Biochemist: The target is a helix-turn-helix domain-containing protein, and the binder is an antibody Fv directed at a largely helical patch on it.

Target sequence: MRILLLGRMPSQKVSGLRGSLQAAADRLWTVEDVSAFLGVPVGTLYQWRHRRIGPPAAKVGRHLRYDPVAVRTWLTEQAA

Starting Fv: VH: EVQLVESGGGLVQPGGSLRLSCATSGFTSRNYGMSWVRQPPGKALEWLGFIFTRRPSVTTEYSASVKGRFSISRDNSQSILYLQMNTLRAEDSATYYCARVDLNYNRLDYWGQGTSVTVSS VL: DIVMTQSPSSLAVSAGEKVTMSCKSSQSFDDSEEVDYLWAWYQQKPGQSPKLLIYWASNRESGVPDRFTGSGSGTDFTLTINGVQAEDLAVYYCKQDYPVTTFGGGTKLELK

Backbone model:
């Protein structure tokens, strides 16, 4: 998309980017998202949940879901 | 090298109490859980419980067979795991093992040699 | 209470034969993907402490020969030894961690 004369980014493009960032910030993470974020295998997340020692998770149907804010808070608490 | 050494076993009368110890070395306690597993002579392994301590949290879990009678505690500064056994019964007679728990895979990856407990009049 | 049924309770085979033993749980779990990560197999040779063979249903622990394979899902898991050797004389225990950690009753392997 070419930059128009009123600026480097069109208003629609800026609004779309802002909405996409808010949607990403608001969505819950899957076990795969948390695995990628923490750098641990998915199996490790299941083992931690079972032992109640990993980041907080909720069961939505049959799936684990994580609040990204809660995961980041948990990670800060794990710091030596 | 990782080492686990159980001690404190012996002969005890029914209704009595006994405390087992497991001296640990060769690893940093904060990243590992610990478990107790027993085996009566000639019988199957029986998991008893689990402890994981990472300040300020302590997580414990017990089998139904010992819940309320046994308690697991751990002193990470002294690298010692304990099993307090109260209200002992004949069916508690077994070899008692401590084992290290790799929490990333829930693996009992190192085991002690065991200590024998006999509950008999 | 969970019941772990391990079968057979014992068997005798000749060296080089294929051995299969099974472990079944009475407890179902809503999320079968999570349950598969809760299974392991342990070997206990005579006079020794148990040793981990398989974790997460099918992963071999470091140093375990590739003749040992774990498989299964849900409530039904198997351990297979492809080409049994004399050193495999042991009792084999499955373990499941749901909802509470439970060992199976064991399968004793003997050589003819």
């Amino acid at each position: 998309m070419r930059i128009l004369l009123l600026g480097r980014m069109p208003s629609q493009k800026v609004s779309g980017l802002r909405g996409s960032l808010q949607a990403a910030a608001d969505r819950l993470w899957t076990v795969e998202d948390v695995s990628a974020f923490l750098g641990v295998p998915v199996g490790t997340l299941y083992q931690w949940r079972h032992r109640r020692i990993g980041p907080p998770a909720a069961k939505v149907g049959r799936h684990l879901r994580y609040d990204p804010v809660a995961v980041r808070t948990w990670l800060t608490e794990q710091a030596a | 090298e990782v080492q686990l050494v159980e001690s404190g076993g012996g002969l005890v009368q029914p209704g009595g109490s006994l405390r087992l110890s497991c001296a640990t070395s060769g690893f940093t306690s904060r990243n590992y859980g610990m478990s107790w597993v027993r085996q009566p002579p000639g019988k199957a392994l029986e998991w008893l419980g689990f402890i994981f301590t990472r300040r300020p949290s302590v997580t414990t879990e017990y089998s139904a067979s010992v819940k309320g009678r046994f308690s697991i505690s751990r002193d990470n500064s002294q690298s010692i795991l304990y099993l307090q056994m109260n209200t002992l019964r004949a069916e508690d007679s077994a070899t008692y093992y401590c084992a290290r728990v790799d929490l990333n895979y829930n693996r009992l990856d190192y085991w002690g040699q065991g200590t024998s407990v006999t509950v008999s009049s | 209470d969970i019941v772990m049924t391990q079968s057979p309770s014992s068997l005798a085979v000749s060296a080089g034969e294929k051995v299969t033993m099974s472990c079944k749980s009475s407890q179902s779990f809503d999320d079968s993907e999570e349950v598969d990560y809760l299974w392991a197999w342990y070997q206990q040779k005579p006079g020794q402490s148990p040793k981990l063979l398989i974790y997460w249903a099918s992963n071999r622990e470091s140093g375990v020969p590739d003749r040992f394979t774990g498989s299964g899902s849900g409530t039904d898991f198997t351990l297979t030894i492809n080409g049994v050797q004399a050193e495999d004389l042991a009792v084999y225990y499955c373990k499941q961690d749901y909802p509470v950690t439970t060992f199976g009753g064991g399968t004793k392997l003997e050589l003819k």

How do they meet?

Structural biologist: Every structure and shift in binding here comes from computation rather than measurement. H: and L: mark the antibody's heavy and light chains, each numbered sequentially; unprefixed residues are the target's. The Fv sits mainly on the helix carrying Tyr46, Gln47, Trp48, His50 and Arg51, and on Ile53 in the following loop. This starting design is our first reference.

Biochemist: What happens with H:p.Asn106Arg plus L:p.Tyr37Phe?

Structural biologist: The pair is expected to reduce affinity. In the reference, H:Asn106 in CDR-H3 hydrogen-bonds to Gln47 and Arg51, while L:Tyr37 in CDR-L1 rests against Gly43 and Tyr46. The mutant cannot be placed reliably, so repulsion between the new arginine and Arg51 is only a guess.

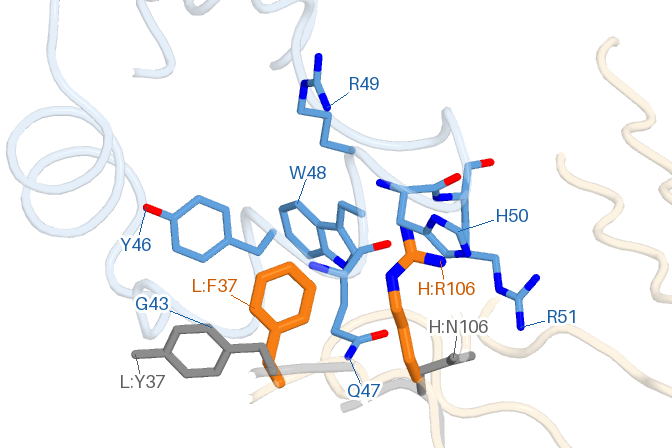
H:p.Asn106Arg and L:p.Tyr37Phe are overlaid on the reference pose, with old side chains gray, new ones orange and target residues, including Tyr46, Gln47 and Arg51, blue. Each close-up shows one of several predicted models, with close polar atoms joined by dashes; the text counts only contacts that most of the models share.

Biochemist: And L:p.Asp31Asn?

Structural biologist: Expected affinity is about the same, so the reference stays. This CDR-L1 aspartate only grazes Lys59 and Arg62, and asparagine grazes just Arg62. The charge seems to contribute little.

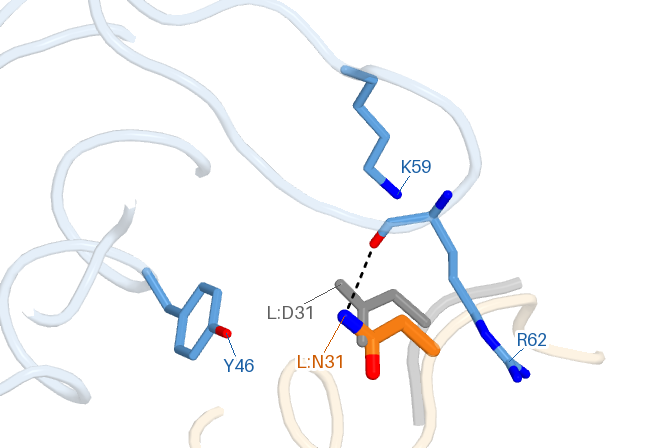
L:p.Asp31Asn is shown with Lys59 and Arg62.

Biochemist: What about H:p.Tyr105Pro in CDR-H3?

Structural biologist: It should leave affinity roughly unchanged and is not kept. Both residues merely skim the target around Gln47. Hydrogen bonds from neighboring residues to Trp48 and Gln47 disappear, perhaps offset by new packing of H:Asn104 against Val40 and H:Thr59 against Ile53.

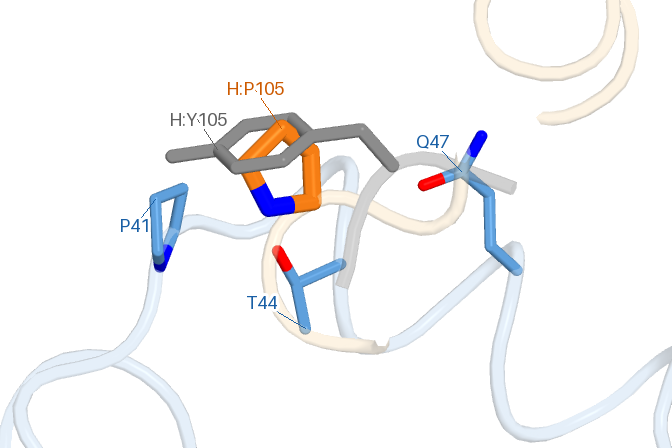
H:p.Tyr105Pro appears with Pro41, Thr44 and Gln47.

Biochemist: And H:p.Tyr105Leu with L:p.Tyr37Arg?

Structural biologist: Reduced affinity is expected, with no dependable binding geometry. Since H:Tyr105 is peripheral, I suspect the exchange of the L:Tyr37 ring for a charge beside Gly43 and Tyr46, but the two effects cannot be separated.

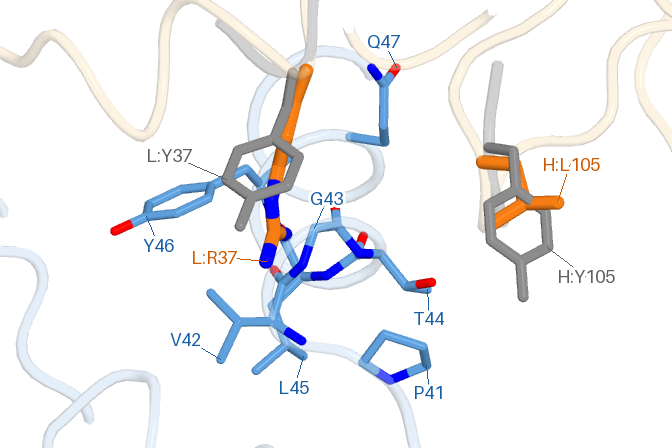
H:p.Tyr105Leu and L:p.Tyr37Arg are overlaid on the reference pose near Gly43, Tyr46 and Gln47.

Biochemist: In CDR-L3, what do L:p.Tyr98Phe and L:p.Pro99Leu do?

Structural biologist: They are expected to reduce affinity. Both original residues only brush His50, and the mutant's placement is uncertain, so contacts don't explain it. Proline may help shape the loop.

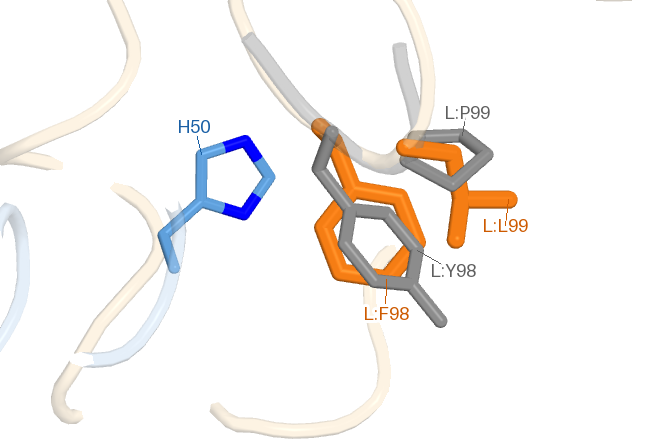
L:p.Tyr98Phe and L:p.Pro99Leu are shown with His50.

Biochemist: How about L:p.Glu34Trp with L:p.Asp97Thr?

Structural biologist: That mutant's expected affinity falls. L:Glu34 in CDR-L1 lies against Tyr46 and forms a salt bridge with Lys59, which tryptophan cannot do. L:Asp97 in CDR-L3 makes a backbone hydrogen bond to His50. Without a trustworthy new pose, either change could be responsible.

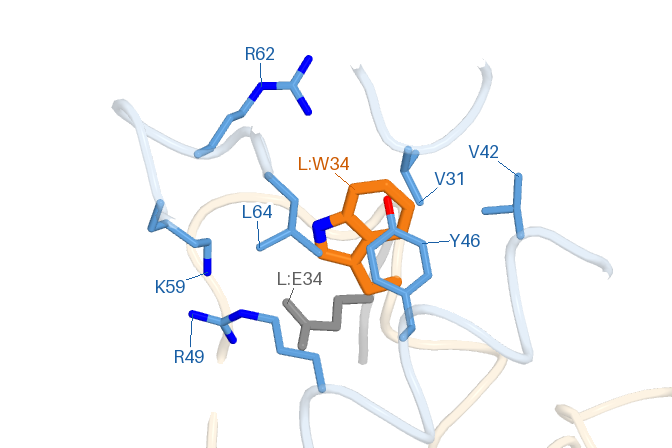
L:p.Glu34Trp is overlaid on the reference pose near Tyr46 and Lys59.

Biochemist: What does H:p.Asn106Val do alone?

Structural biologist: No real shift in affinity is expected, so asparagine stays. Valine still leans on Gln47 but cannot hydrogen-bond to it or to Arg51. Other CDR-H3 contacts also go, while L:Phe29 gains one with His50. The asparagine's hydrogen bonds appear dispensable.

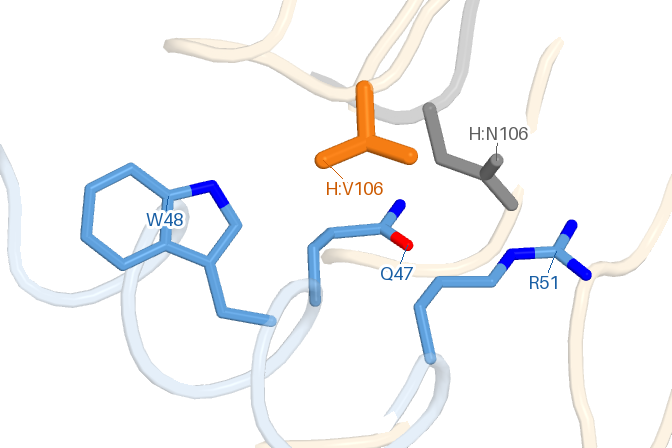
H:p.Asn106Val appears with Gln47, Trp48 and Arg51.

Biochemist: And H:p.Arg54Ser in CDR-H2?

Structural biologist: Predicted affinity holds steady, and the change is not adopted. Arginine's hydrogen bond to Gln78 goes and serine finds no lasting partner, though H:Asn106 gains packing against Arg51. That bond is probably worth little.

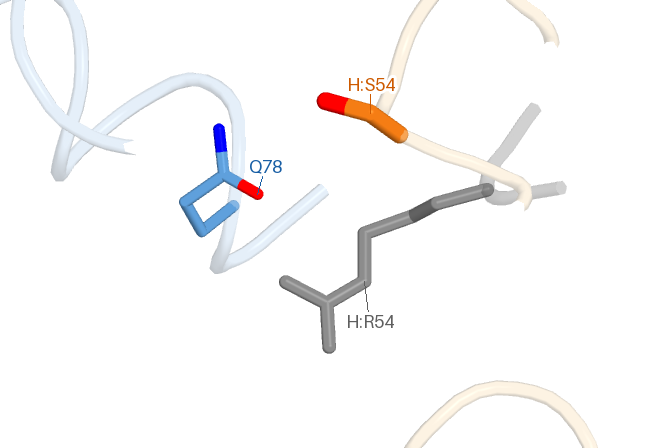
H:p.Arg54Ser is shown with Gln78.

Biochemist: What of H:p.Phe50Arg plus H:p.Tyr105Ile?

Structural biologist: Together they are expected to reduce affinity. H:Phe50 in CDR-H2 lies against Arg51, which also forms a salt bridge with framework residue H:Glu61. An aromatic face suits that arginine, whereas another positive charge might repel it. This is inference, as the mutant has no reliable pose and also alters the peripheral H:Tyr105.

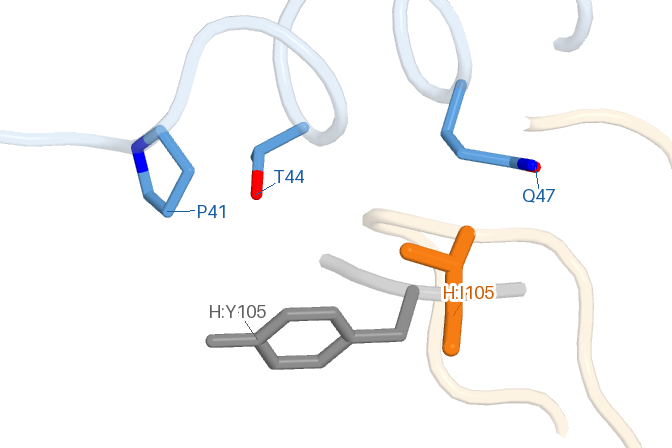
H:p.Tyr105Ile is overlaid on the reference pose near Pro41, Thr44 and Gln47.

Biochemist: And L:p.Tyr37Leu with L:p.Pro99Gln?

Structural biologist: A reduction in affinity is expected. The mutant gives up both the ring against Gly43 and Tyr46 and the proline near His50. Its new contacts are uncertain, but this second setback involving L:Pro99 fits a role in loop shape.

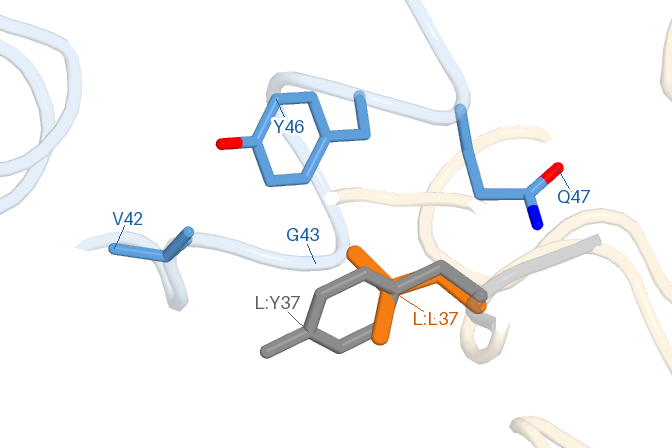
L:p.Tyr37Leu is overlaid on the reference pose near Gly43, Tyr46 and Gln47.

Biochemist: What about H:p.Leu103Ile with L:p.Leu38Phe?

Structural biologist: This pair is expected to enhance affinity, and the mutant becomes the reference. In CDR-H3, isoleucine keeps leucine's contact with Ile53. In CDR-L1, L:Leu38 meets only His50, whereas phenylalanine spans Tyr46, Gln47 and His50. Elsewhere, L:Asp30 gains a backbone hydrogen bond to Arg62, and L:Thr101 loses its bond to Arg51. Broader aromatic packing is a plausible cause, although neither change is seen alone.

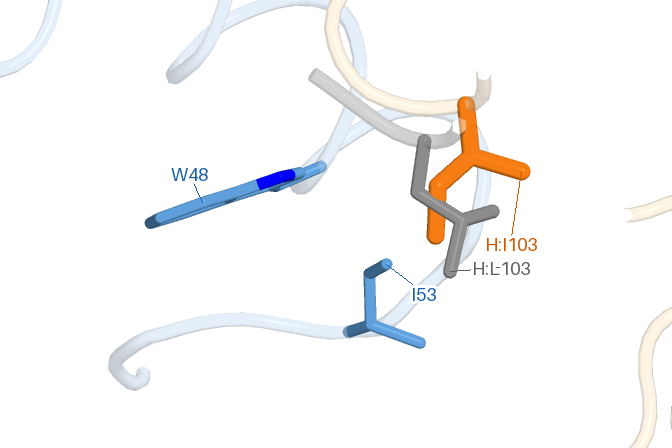
H:p.Leu103Ile appears with Trp48 and Ile53.

Biochemist: From there, what do H:p.Phe50Trp and L:p.Asp97Pro do?

Structural biologist: They are expected to reduce affinity sharply, and no convincing pose emerges. Tryptophan may be too bulky where phenylalanine meets Arg51. Proline, rigid and lacking an amide hydrogen, could disrupt the backbone bond from L:Asp97 to His50.

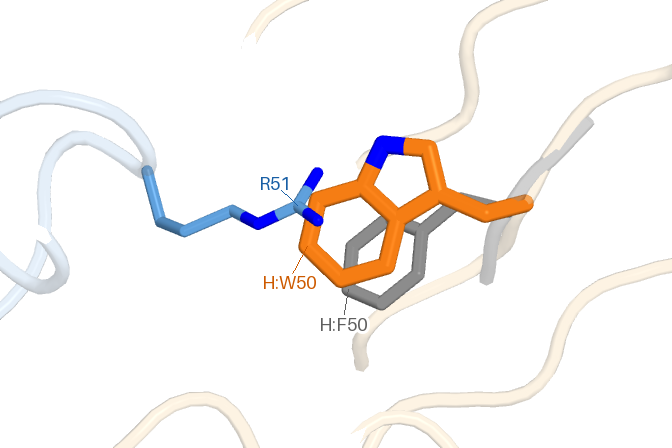
H:p.Phe50Trp is overlaid on the reference pose near Arg51.

Biochemist: And H:p.Phe52Tyr with L:p.Tyr37Arg?

Structural biologist: Expected affinity drops steeply. H:Phe52 in CDR-H2 covers the nonpolar Ile53, where a hydroxyl may be unwelcome, and arginine again replaces the ring beside Tyr46. Both mutants carrying L:Arg37 fare poorly, which casts suspicion on it, though neither can be positioned with confidence.

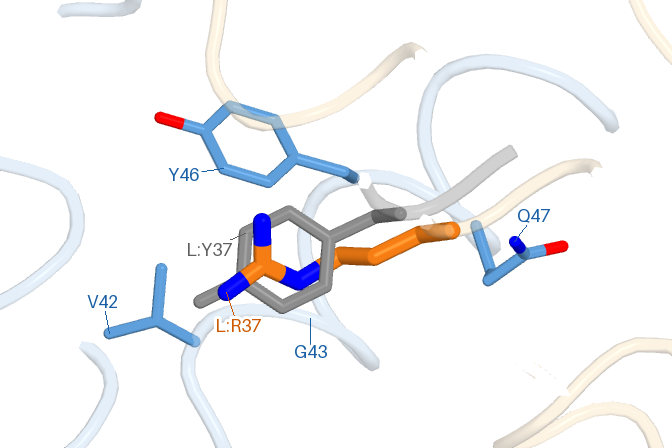
L:p.Tyr37Arg is shown with Gly43, Tyr46 and Gln47.

Biochemist: How does H:p.Phe52Met fare?

Structural biologist: It is expected to leave affinity much as it is, so phenylalanine remains. Methionine also covers Ile53, and H:Arg54 joins in. Hydrophobic contact seems sufficient here, even without a ring.

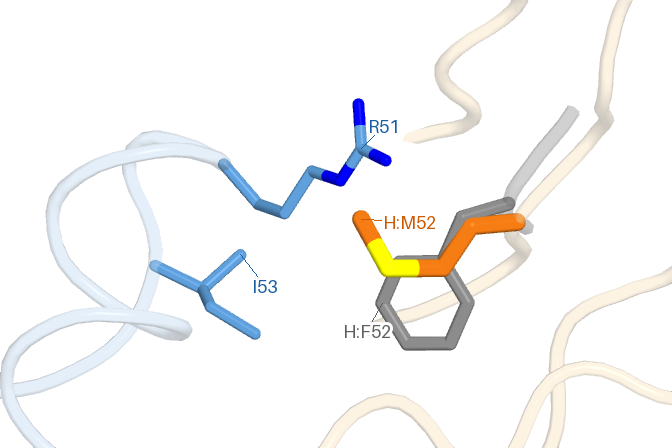
H:p.Phe52Met appears with Arg51 and Ile53.

Biochemist: What about H:p.Asn104Phe with L:p.Phe38Tyr?

Structural biologist: A large reduction in affinity is expected. In the reference, H:Asn104 in CDR-H3 nestles against Thr44 and Trp48 and hydrogen-bonds to both, using its backbone for Thr44. Phenylalanine cannot make the side-chain bond, and tyrosine adds a hydroxyl where L:Phe38 meets Tyr46, Gln47 and His50. With the pose unresolved, this mutant alone cannot tell us which matters.

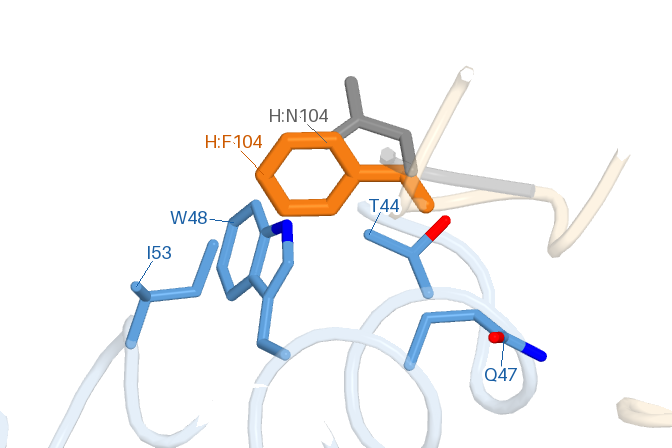
H:p.Asn104Phe is overlaid on the reference pose near Thr44 and Trp48.

Biochemist: And H:p.Asn104Phe with L:p.Tyr37Leu?

Structural biologist: Enhanced affinity is expected, and both changes enter the reference. H:Phe104 keeps the backbone bond to Thr44 and presses against Val40, Thr44 and Trp48, a largely nonpolar surface suited to a ring. The H:Ile103 backbone now hydrogen-bonds to Trp48. L:Leu37 retains its backbone bond to Gln47 but loses tyrosine's packing. Hydrogen bonds also form from H:Arg54 to Gln78 and from the L:Asp31 backbone to Lys59, while the L:Glu34 salt bridge and the L:Trp56 contact with Pro41 vanish.

Each change has already appeared in a poorer mutant, which points toward their partners there, L:Tyr38 and L:Gln99, although the effects may depend on context.

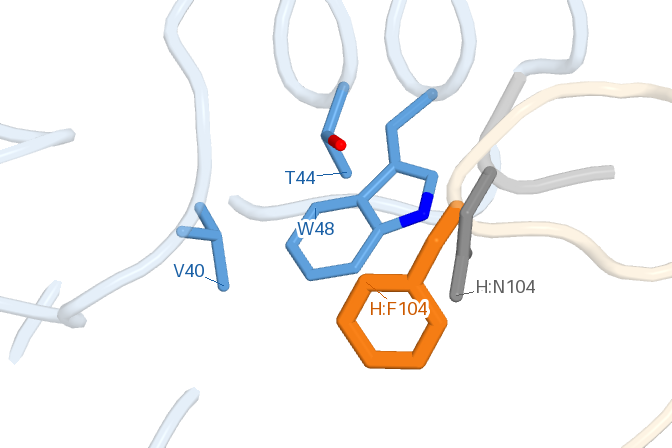
H:p.Asn104Phe is shown with Val40, Thr44 and Trp48.

Biochemist: What does H:p.Arg54Asn do?

Structural biologist: It is expected to enhance affinity and is carried forward. Arginine reaches to Gln78, whereas asparagine tucks against Ile53 and hydrogen-bonds to Trp74 and the Gly54 backbone. H:Arg55 now engages Glu77 and Gln78, and H:Thr59 bonds to the Arg52 backbone, although H:Asn106 releases Gln47 and L:Asp30 releases Arg62. A compact amide that both donates and accepts hydrogen bonds seems to fit. Serine, in the earlier background, may be too short to do the same.

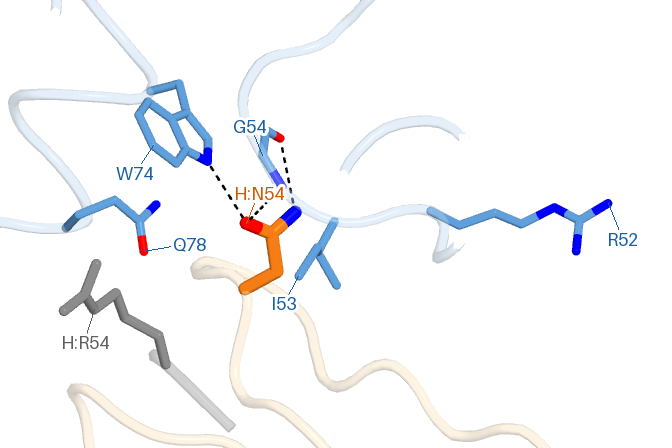
H:p.Arg54Asn appears near Ile53, Gly54 and Trp74, with the previous binder overlaid on the new pose.

Biochemist: Which design comes out best overall?

Structural biologist: The one combining H:p.Arg54Asn, H:p.Leu103Ile, H:p.Asn104Phe, L:p.Tyr37Leu and L:p.Leu38Phe. These changes are expected to enhance affinity greatly over the start, though confidence in the modelled interface is moderate.

Final Fv: VH: EVQLVESGGGLVQPGGSLRLSCATSGFTSRNYGMSWVRQPPGKALEWLGFIFTNRPSVTTEYSASVKGRFSISRDNSQSILYLQMNTLRAEDSATYYCARVDIFYNRLDYWGQGTSVTVSS VL: DIVMTQSPSSLAVSAGEKVTMSCKSSQSFDDSEEVDLFWAWYQQKPGQSPKLLIYWASNRESGVPDRFTGSGSGTDFTLTINGVQAEDLAVYYCKQDYPVTTFGGGTKLELK

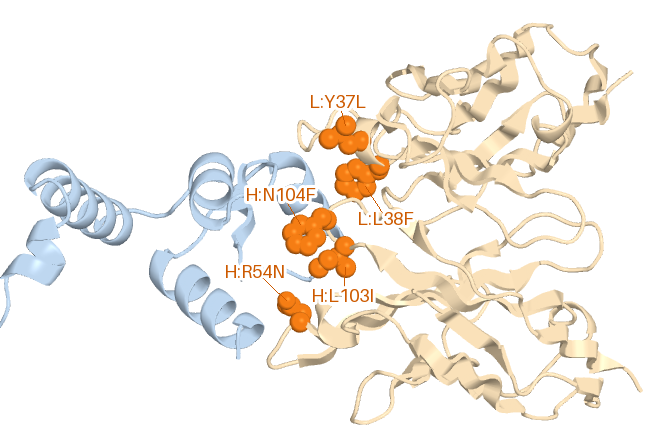
The whole complex shows the target in pale blue and the binder in pale orange, with side chains that differ from the start as orange spheres.

Biochemist: So what does this target want from a binder?

Structural biologist: The predictions favor hydrophobic cover for the helix and its following loop: H:Phe104 against Val40, Thr44 and Trp48, H:Ile103 against Trp48 and Ile53, and L:Phe38 against Gln47 and His50, though the evidence for all three comes from paired changes. They also favor keeping H:Phe50 and the acidic H:Glu61 at Arg51, and a nonpolar H:Phe52 or H:Met52 on Ile53. Around that core, they favor backbone hydrogen bonds from CDR-L3 to His50 and the short amide of H:Asn54, the only gain traced to a single change.

On the less direct evidence of double mutants, they argue against the positive charges of H:Arg50, H:Arg106 and L:Arg37, the larger H:Trp50, L:Trp34 and L:Tyr38, and replacing L:Asp97 or L:Pro99.